Changing a helical minibinder against a putative alpha-mannosidase

The starting design was an 83-residue helical minibinder, modelled against mostly loop residues of a putative alpha-mannosidase from Actinomycetes. Every structure and binding outcome described here was computed, and none was measured.

Target sequence: MTGGVAEVAALVAVDRDAVVATAVKPADDGSGDVVVRLHEAHGGRVRATLTADFEVADVTATDLLERPPPETPPYDGRRVALRLRPFELVTLRLRRVRAR

Starting design: PSLAFRIFRSTIEPGGKLAPEYADLAKLVLKVTEKFASEGGTDMKELKRKVKEALKKNGFSEDDIEDGFSIVNFYFFLKEQYN

Computed backbone of the complex, before any changes:
């Protein structure tokens, strides 16, 4: 267990302190999707798990300056697997599973 | 130097949290970026070309060059934030 999460820790947590979330916010399009901006902060390659407080229906990822996405991160349930290069910036868009 | 460059340098150069196996790569990218900025360079594609050339010259692999590009992306992100 680690306390290295953002102040609004209810939405997402990351299990490595080398990965810093710089923004966690709702998407601007009113979809209810959650946008997470994060980067690697230690100058190395890192594998980390992002855990949302909701079940994830879909994940898309973009880097900062390129529109073609990198590989879609694997995800299962609430967990998203991240592999980041040194100081790599990633914006994730997380779609939540809707209760019906 | 610009605020963005000062933040970039302080983030990737000092502090002791840098993974040791990437220290040489980060130092070379910083050196190339500093020279580029001092010469008035503004084009990310041109900086990536210069970084790639420097890394190849110093024996870094193709995969290491991608790490270098990631660091250049970070520099340009800071320029947008603190411009």

Binder helix 4 made most of the contacts. Its D63 and D67 formed salt bridges with target R45 and R85, S70 hydrogen-bonded to the backbone of target P86 and E88, and F74 and F77 lay against target F87, L89 and L64. From helix 1 and the following loop, T11 and I12 met target F87, while L18 and Y22 rested on the target loop around G43.

Each candidate was made from the best design so far, the incumbent, and compared with it. Residues below are the binder's unless assigned to the target.

The first candidate, K17F+Y22F+D63P+E80D, lowered predicted affinity. It could not be placed reliably, so its contacts are unknown. Proline at 63 removed the charge that had paired with target R45 and R85 and may have strained helix 4.

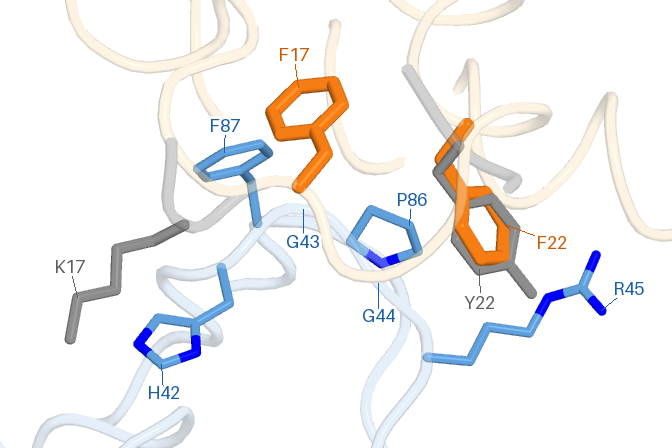
Y22F and K17F by target H42, G43 and R45, with old side chains gray, new ones orange and target residues blue. In every panel, a dashed line is a polar contact in that particular model; the discussion ignores those that don't recur across predictions.

With D67E+F74M, predicted affinity fell sharply, and the binding mode became uncertain. Glutamate kept the charge facing the target arginines but extended its reach, while methionine replaced the ring against target F87 and L89. Either could have spoiled the fit.

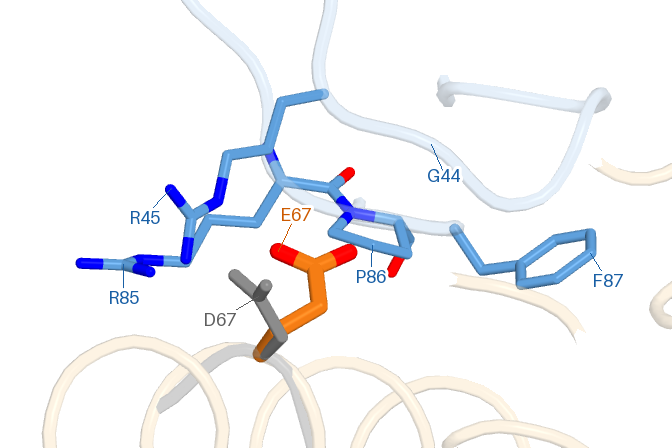
D67E, laid onto the incumbent's pose, near target R45, R85 and P86.

A19Q+Y22D+D67Q+N73V was predicted to be very damaging. No dependable arrangement emerged. The changes took away the charge at 67 and the ring covering target G43, G44 and R45, both plausible costs.

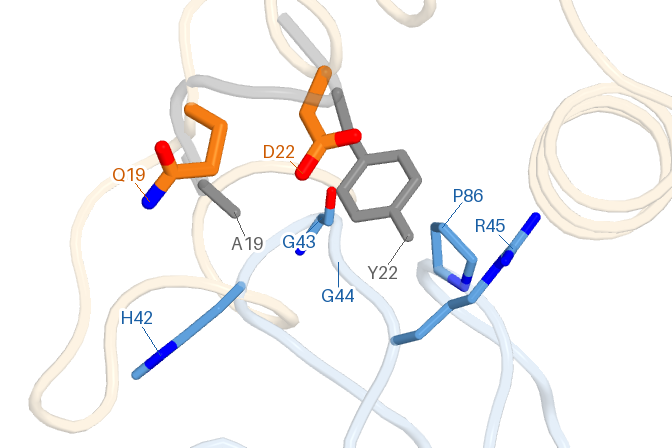
Y22D and A19Q, laid onto the incumbent's pose, beside target H42, G43 and R45.

Predicted affinity dropped steeply for T11Y+Y22W+S70V+N73I, which found no convincing placement. Valine lacks the hydroxyl with which S70 could bond to the target backbone, and the larger rings at 11 and 22 may have crowded the interface.

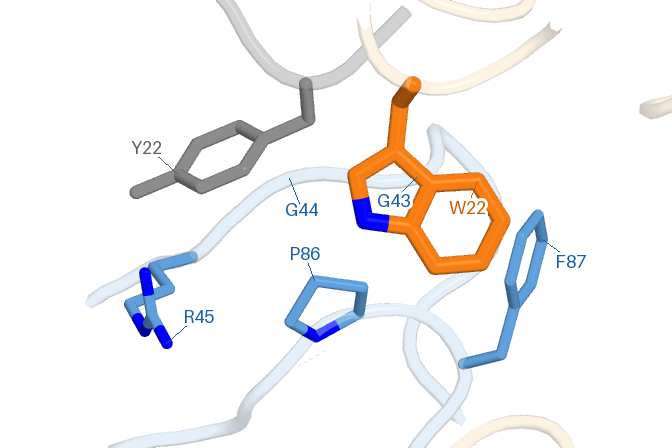
Y22W beside target G43, G44 and R45.

A19M+E66I+D67A+I71D brought a large decrease in predicted affinity. Its orientation was unresolved, but it had lost the salt-bridging carboxylate at 67 and put a charge where I71 had touched target P86, a nonpolar neighbour unlikely to welcome one.

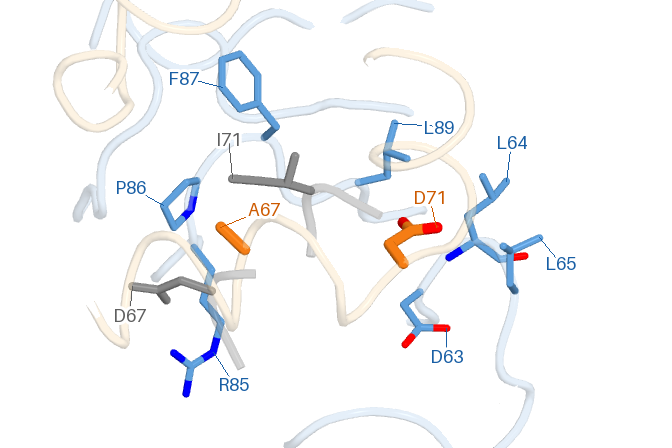
D67A and I71D, laid onto the incumbent's pose, near target R85, P86 and F87.

L18I+F77L was predicted to be tolerated, with affinity about unchanged. I18 still touched target G43, and A19 gained a backbone hydrogen bond to that glycine. L77 kept target L89 and exchanged target L64 for L65, suggesting that this leucine patch accepts an aliphatic partner as well as a ring. The incumbent stayed.

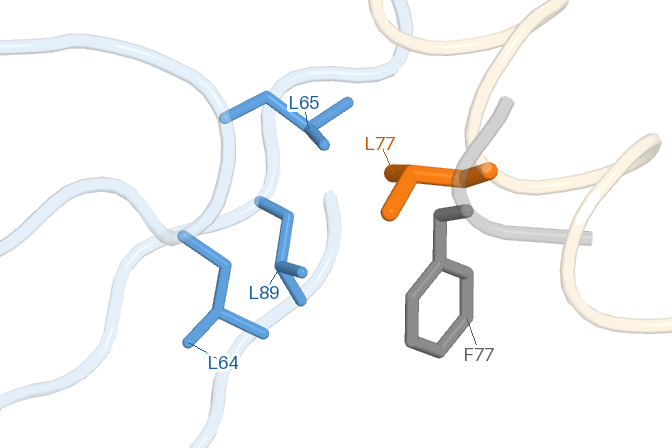
F77L against target L64, L65 and L89.

For L18W+S70D, predicted affinity decreased. The model gave no trustworthy geometry. Aspartate at 70 would be a poor donor to the target backbone and would sit near the acidic target E88, although the bulky tryptophan could also have contributed.

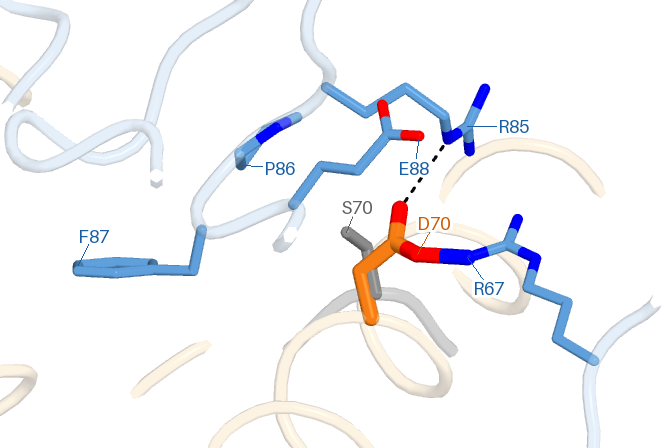
S70D near target R85, P86 and E88.

I12F+Y22K+E66M+D67N cut predicted affinity heavily, leaving the docking in doubt. Two acids near the target arginines were neutralised and a lysine was introduced beside target R45, probably a poor match for this positive patch.

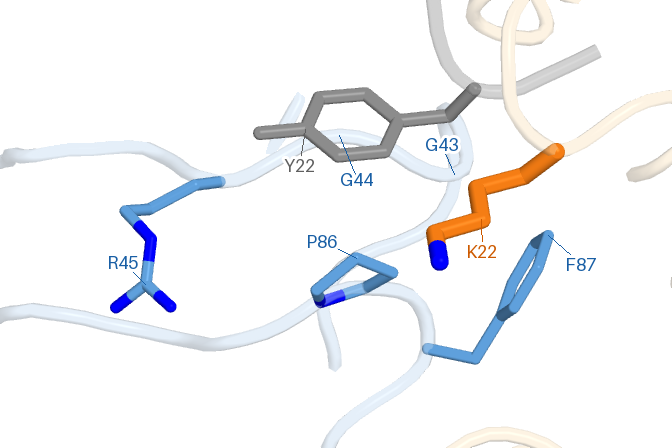
Y22K near target G43, G44 and R45.

Predicted affinity fell with E66K+F74N. No clear complex was obtained. Lysine reversed a charge lying against target R85, and asparagine offered little to the hydrophobic target F87 and L89, so either may have been responsible.

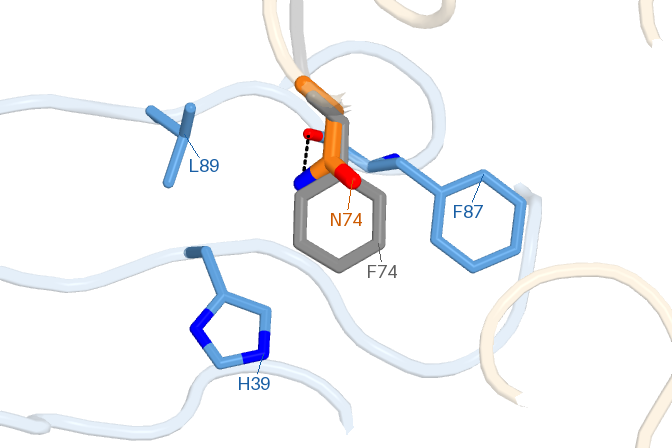
F74N near target H39, F87 and L89.

The candidate K17E+M44F+D67Y+F77M suffered a large fall in predicted affinity and had no settled position. It gave up the D67 salt bridges and also reshaped residues 44 and 77, which had met the target's leucines.

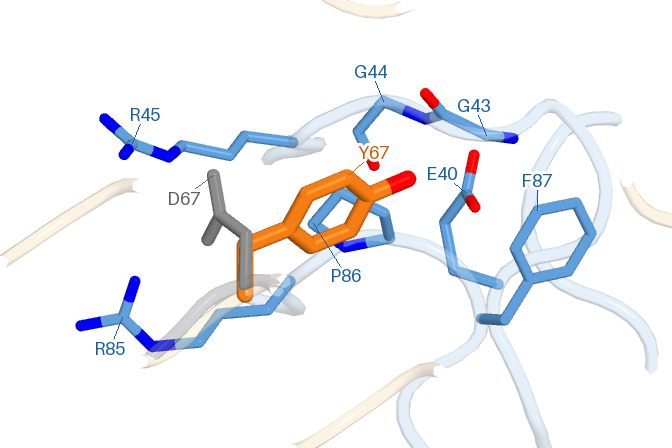
D67Y, laid onto the incumbent's pose, near target R45, R85 and P86.

D63E+E66W+S70D+E80V was predicted to be severely damaging. Its contacts could not be established. Aspartate again replaced the serine beside target E88, this time with a longer acid at 63 and a bulky ring near target R85 as other possible causes.

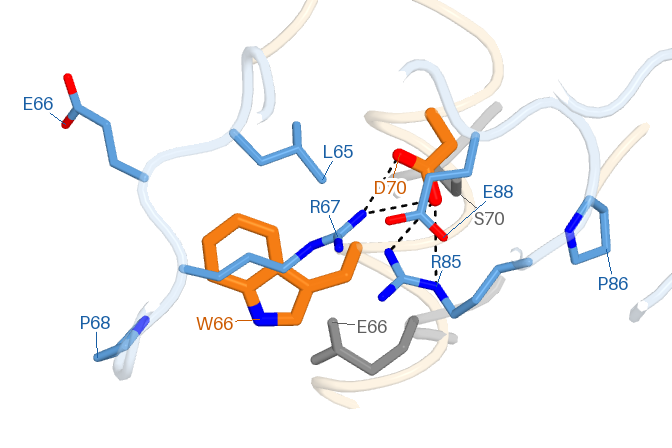
S70D and E66W near target R67, R85 and E88.

After K17I+D67Q, predicted affinity decreased greatly, and the fit was again indeterminate. K17 had only grazed target H42, so the likelier cause was glutamine at 67, which can hydrogen-bond to arginine but cannot form a salt bridge.

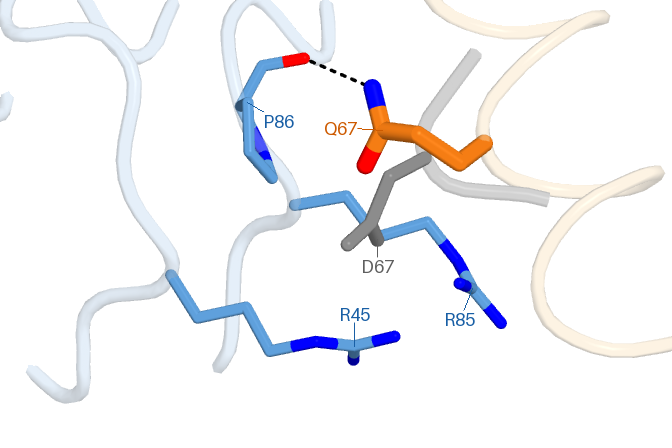
D67Q near target R45, R85 and P86.

With L18R+A19H, predicted affinity rose sharply. L18 had touched target G43, and A19 had scarcely reached target H42. Now R18 lay against target H42, while H19 spread over target H42, G43 and G44. Glycines leave the backbone exposed, and a flat imidazole probably covered it better than a methyl group, though the two changes were not separated. This candidate became the incumbent.

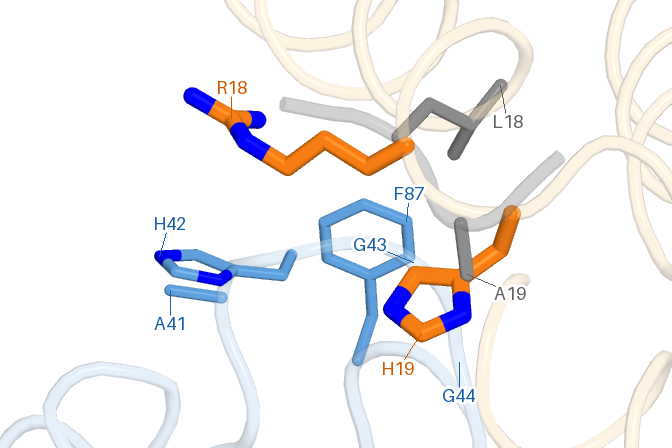
A19H and L18R beside target H42, G43 and G44.

D63Q+D67Y reduced predicted affinity by a large margin. Q63 hardly reached target R45. Y67 hydrogen-bonded to that arginine and touched target R85 and P86, but the salt bridges from both positions were gone. S70 lost its bond to target P86, and I71 slid from there to target F87. Neutral contacts apparently could not replace the charge pairing.

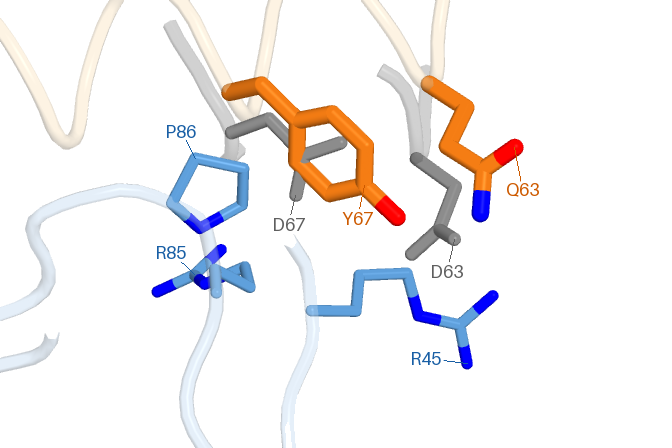
D67Y and D63Q facing target R45, R85 and P86.

Predicted affinity fell a long way for Y22I+D64E. In the incumbent, Y22 covered target G44, R45 and P86 and hydrogen-bonded to the arginine, whereas I22 reached only the proline. E64 lost the salt bridge D64 had made with target R45. I12 also left target F87, and S70 and I71 lost their links to target P86, suggesting a wider loosening.

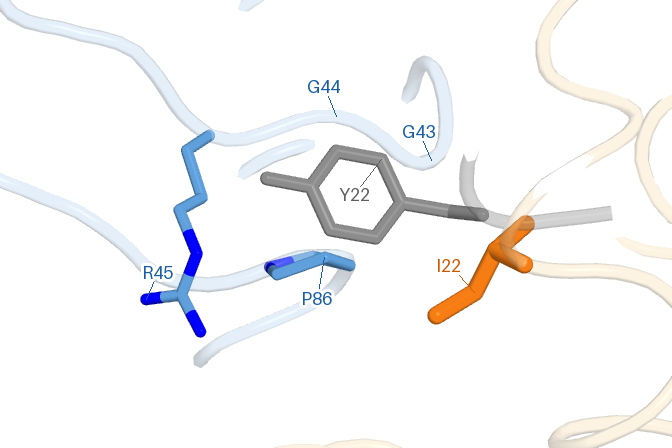
Y22I near target G44, R45 and P86.

T11N+I12M+Y22T+A26L increased predicted affinity. N11 and M12 kept contact with target F87. T22 traded the tyrosine's contacts for a hydrogen bond to the backbone of target G43, and L26 reached that glycine where alanine had made no lasting contact. S70 added a contact with target R85 and a bond to the backbone of target E88. The small polar residue and the larger leucine may have complemented each other, but no change was isolated. All four were carried into the new incumbent.

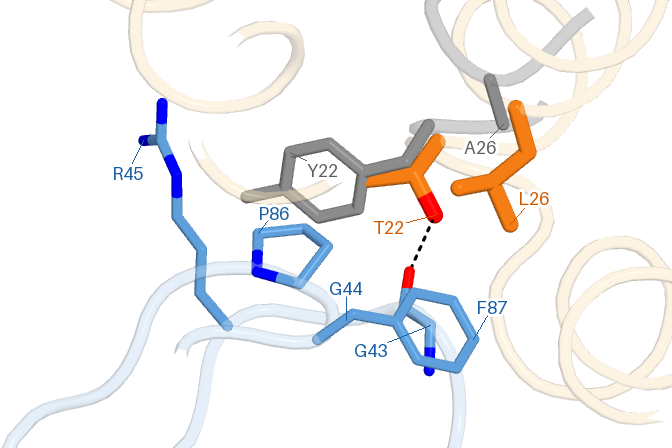
Y22T and A26L near target G43, G44 and R45.

N11I+S70P was predicted to be highly damaging. P70 still touched target R85 and E88 but lost the serine's bonds to the target backbone, and may have distorted helix 4. I11 added target H42 to its contacts, yet M12 left target F87, H19 left target H42 and L26 left target G43. A new salt bridge from K48 to target E66 evidently did not compensate.

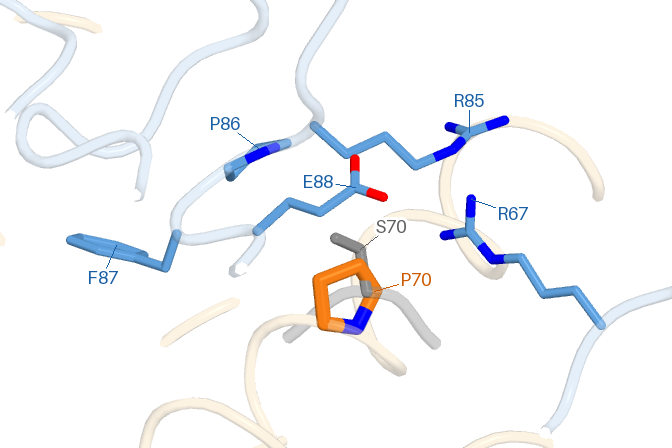
S70P beside target R85, P86 and E88.

Under R18Y+D63Y+E66Y+F76H, predicted affinity decreased. Y18 only brushed target H42, to which R18 had been hydrogen-bonded. Y63 retained a backbone bond to target R85 but lost the salt bridges to the target arginines, and Y66 lost one to target R67. H76 made no steady contact, and M44 left target L65. Rings again seemed poor substitutes for charges.

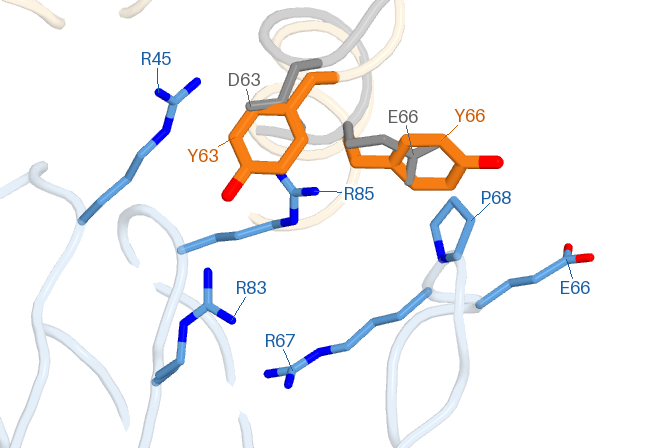
D63Y and E66Y near target R45, R67 and R85.

Predicted affinity plunged with E66W+D67Q+N73F+F77Y, for which no credible pose was found. The likely costs were the salt bridges from 66 and 67 to target R67, R45 and R85, and perhaps crowding where N73 and F77 had met target L65 and L89.

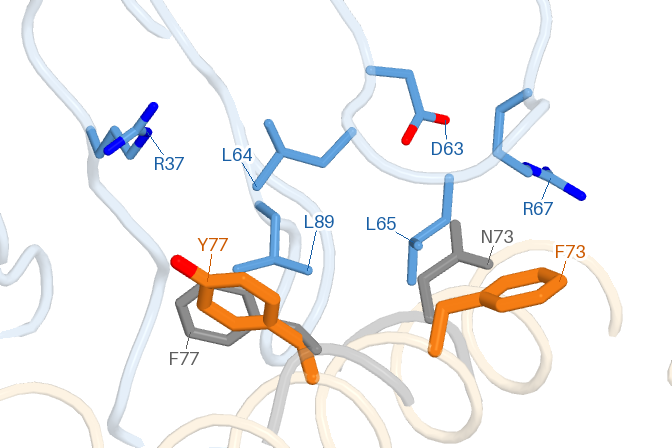
N73F and F77Y, laid onto the incumbent's pose, near target L64, L65 and L89.

The best design overall was therefore the starting one with T11N+I12M+L18R+A19H+Y22T+A26L. Its interface was modelled with confidence, and its predicted affinity was far above that of the start.

Final design: PSLAFRIFRSNMEPGGKRHPETADLLKLVLKVTEKFASEGGTDMKELKRKVKEALKKNGFSEDDIEDGFSIVNFYFFLKEQYN

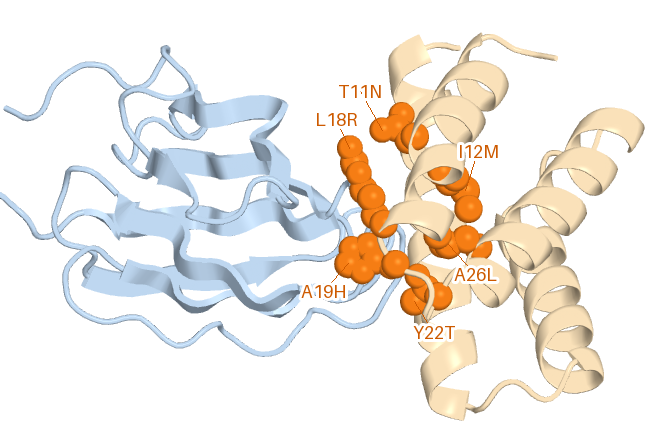
The final complex, with the target pale blue, the binder pale orange and side chains that differ from the start as orange spheres.

For this target, the predictions favored aspartates at 63 and 67 facing target R45 and R85, glutamate at 66 near target R67, and serine at 70 against the backbone of target P86 and E88. Every candidate that replaced D67, even with glutamate, fared far worse, although always alongside other changes. The predictions also favored nonpolar residues at 71, 74 and 77 over target P86, F87 and L89, with phenylalanine at 74 and either phenylalanine or leucine at 77.

The predicted gains came with fuller coverage of the target loop from H42 to G44, first by R18 with H19, then by T22 with L26, accompanied by N11 and M12 on target F87. The changes to avoid, on this computed evidence, were neutralising or reversing the acids facing the target arginines, putting proline into helix 4, replacing the serine at 70, and placing polar groups at 71 or 74.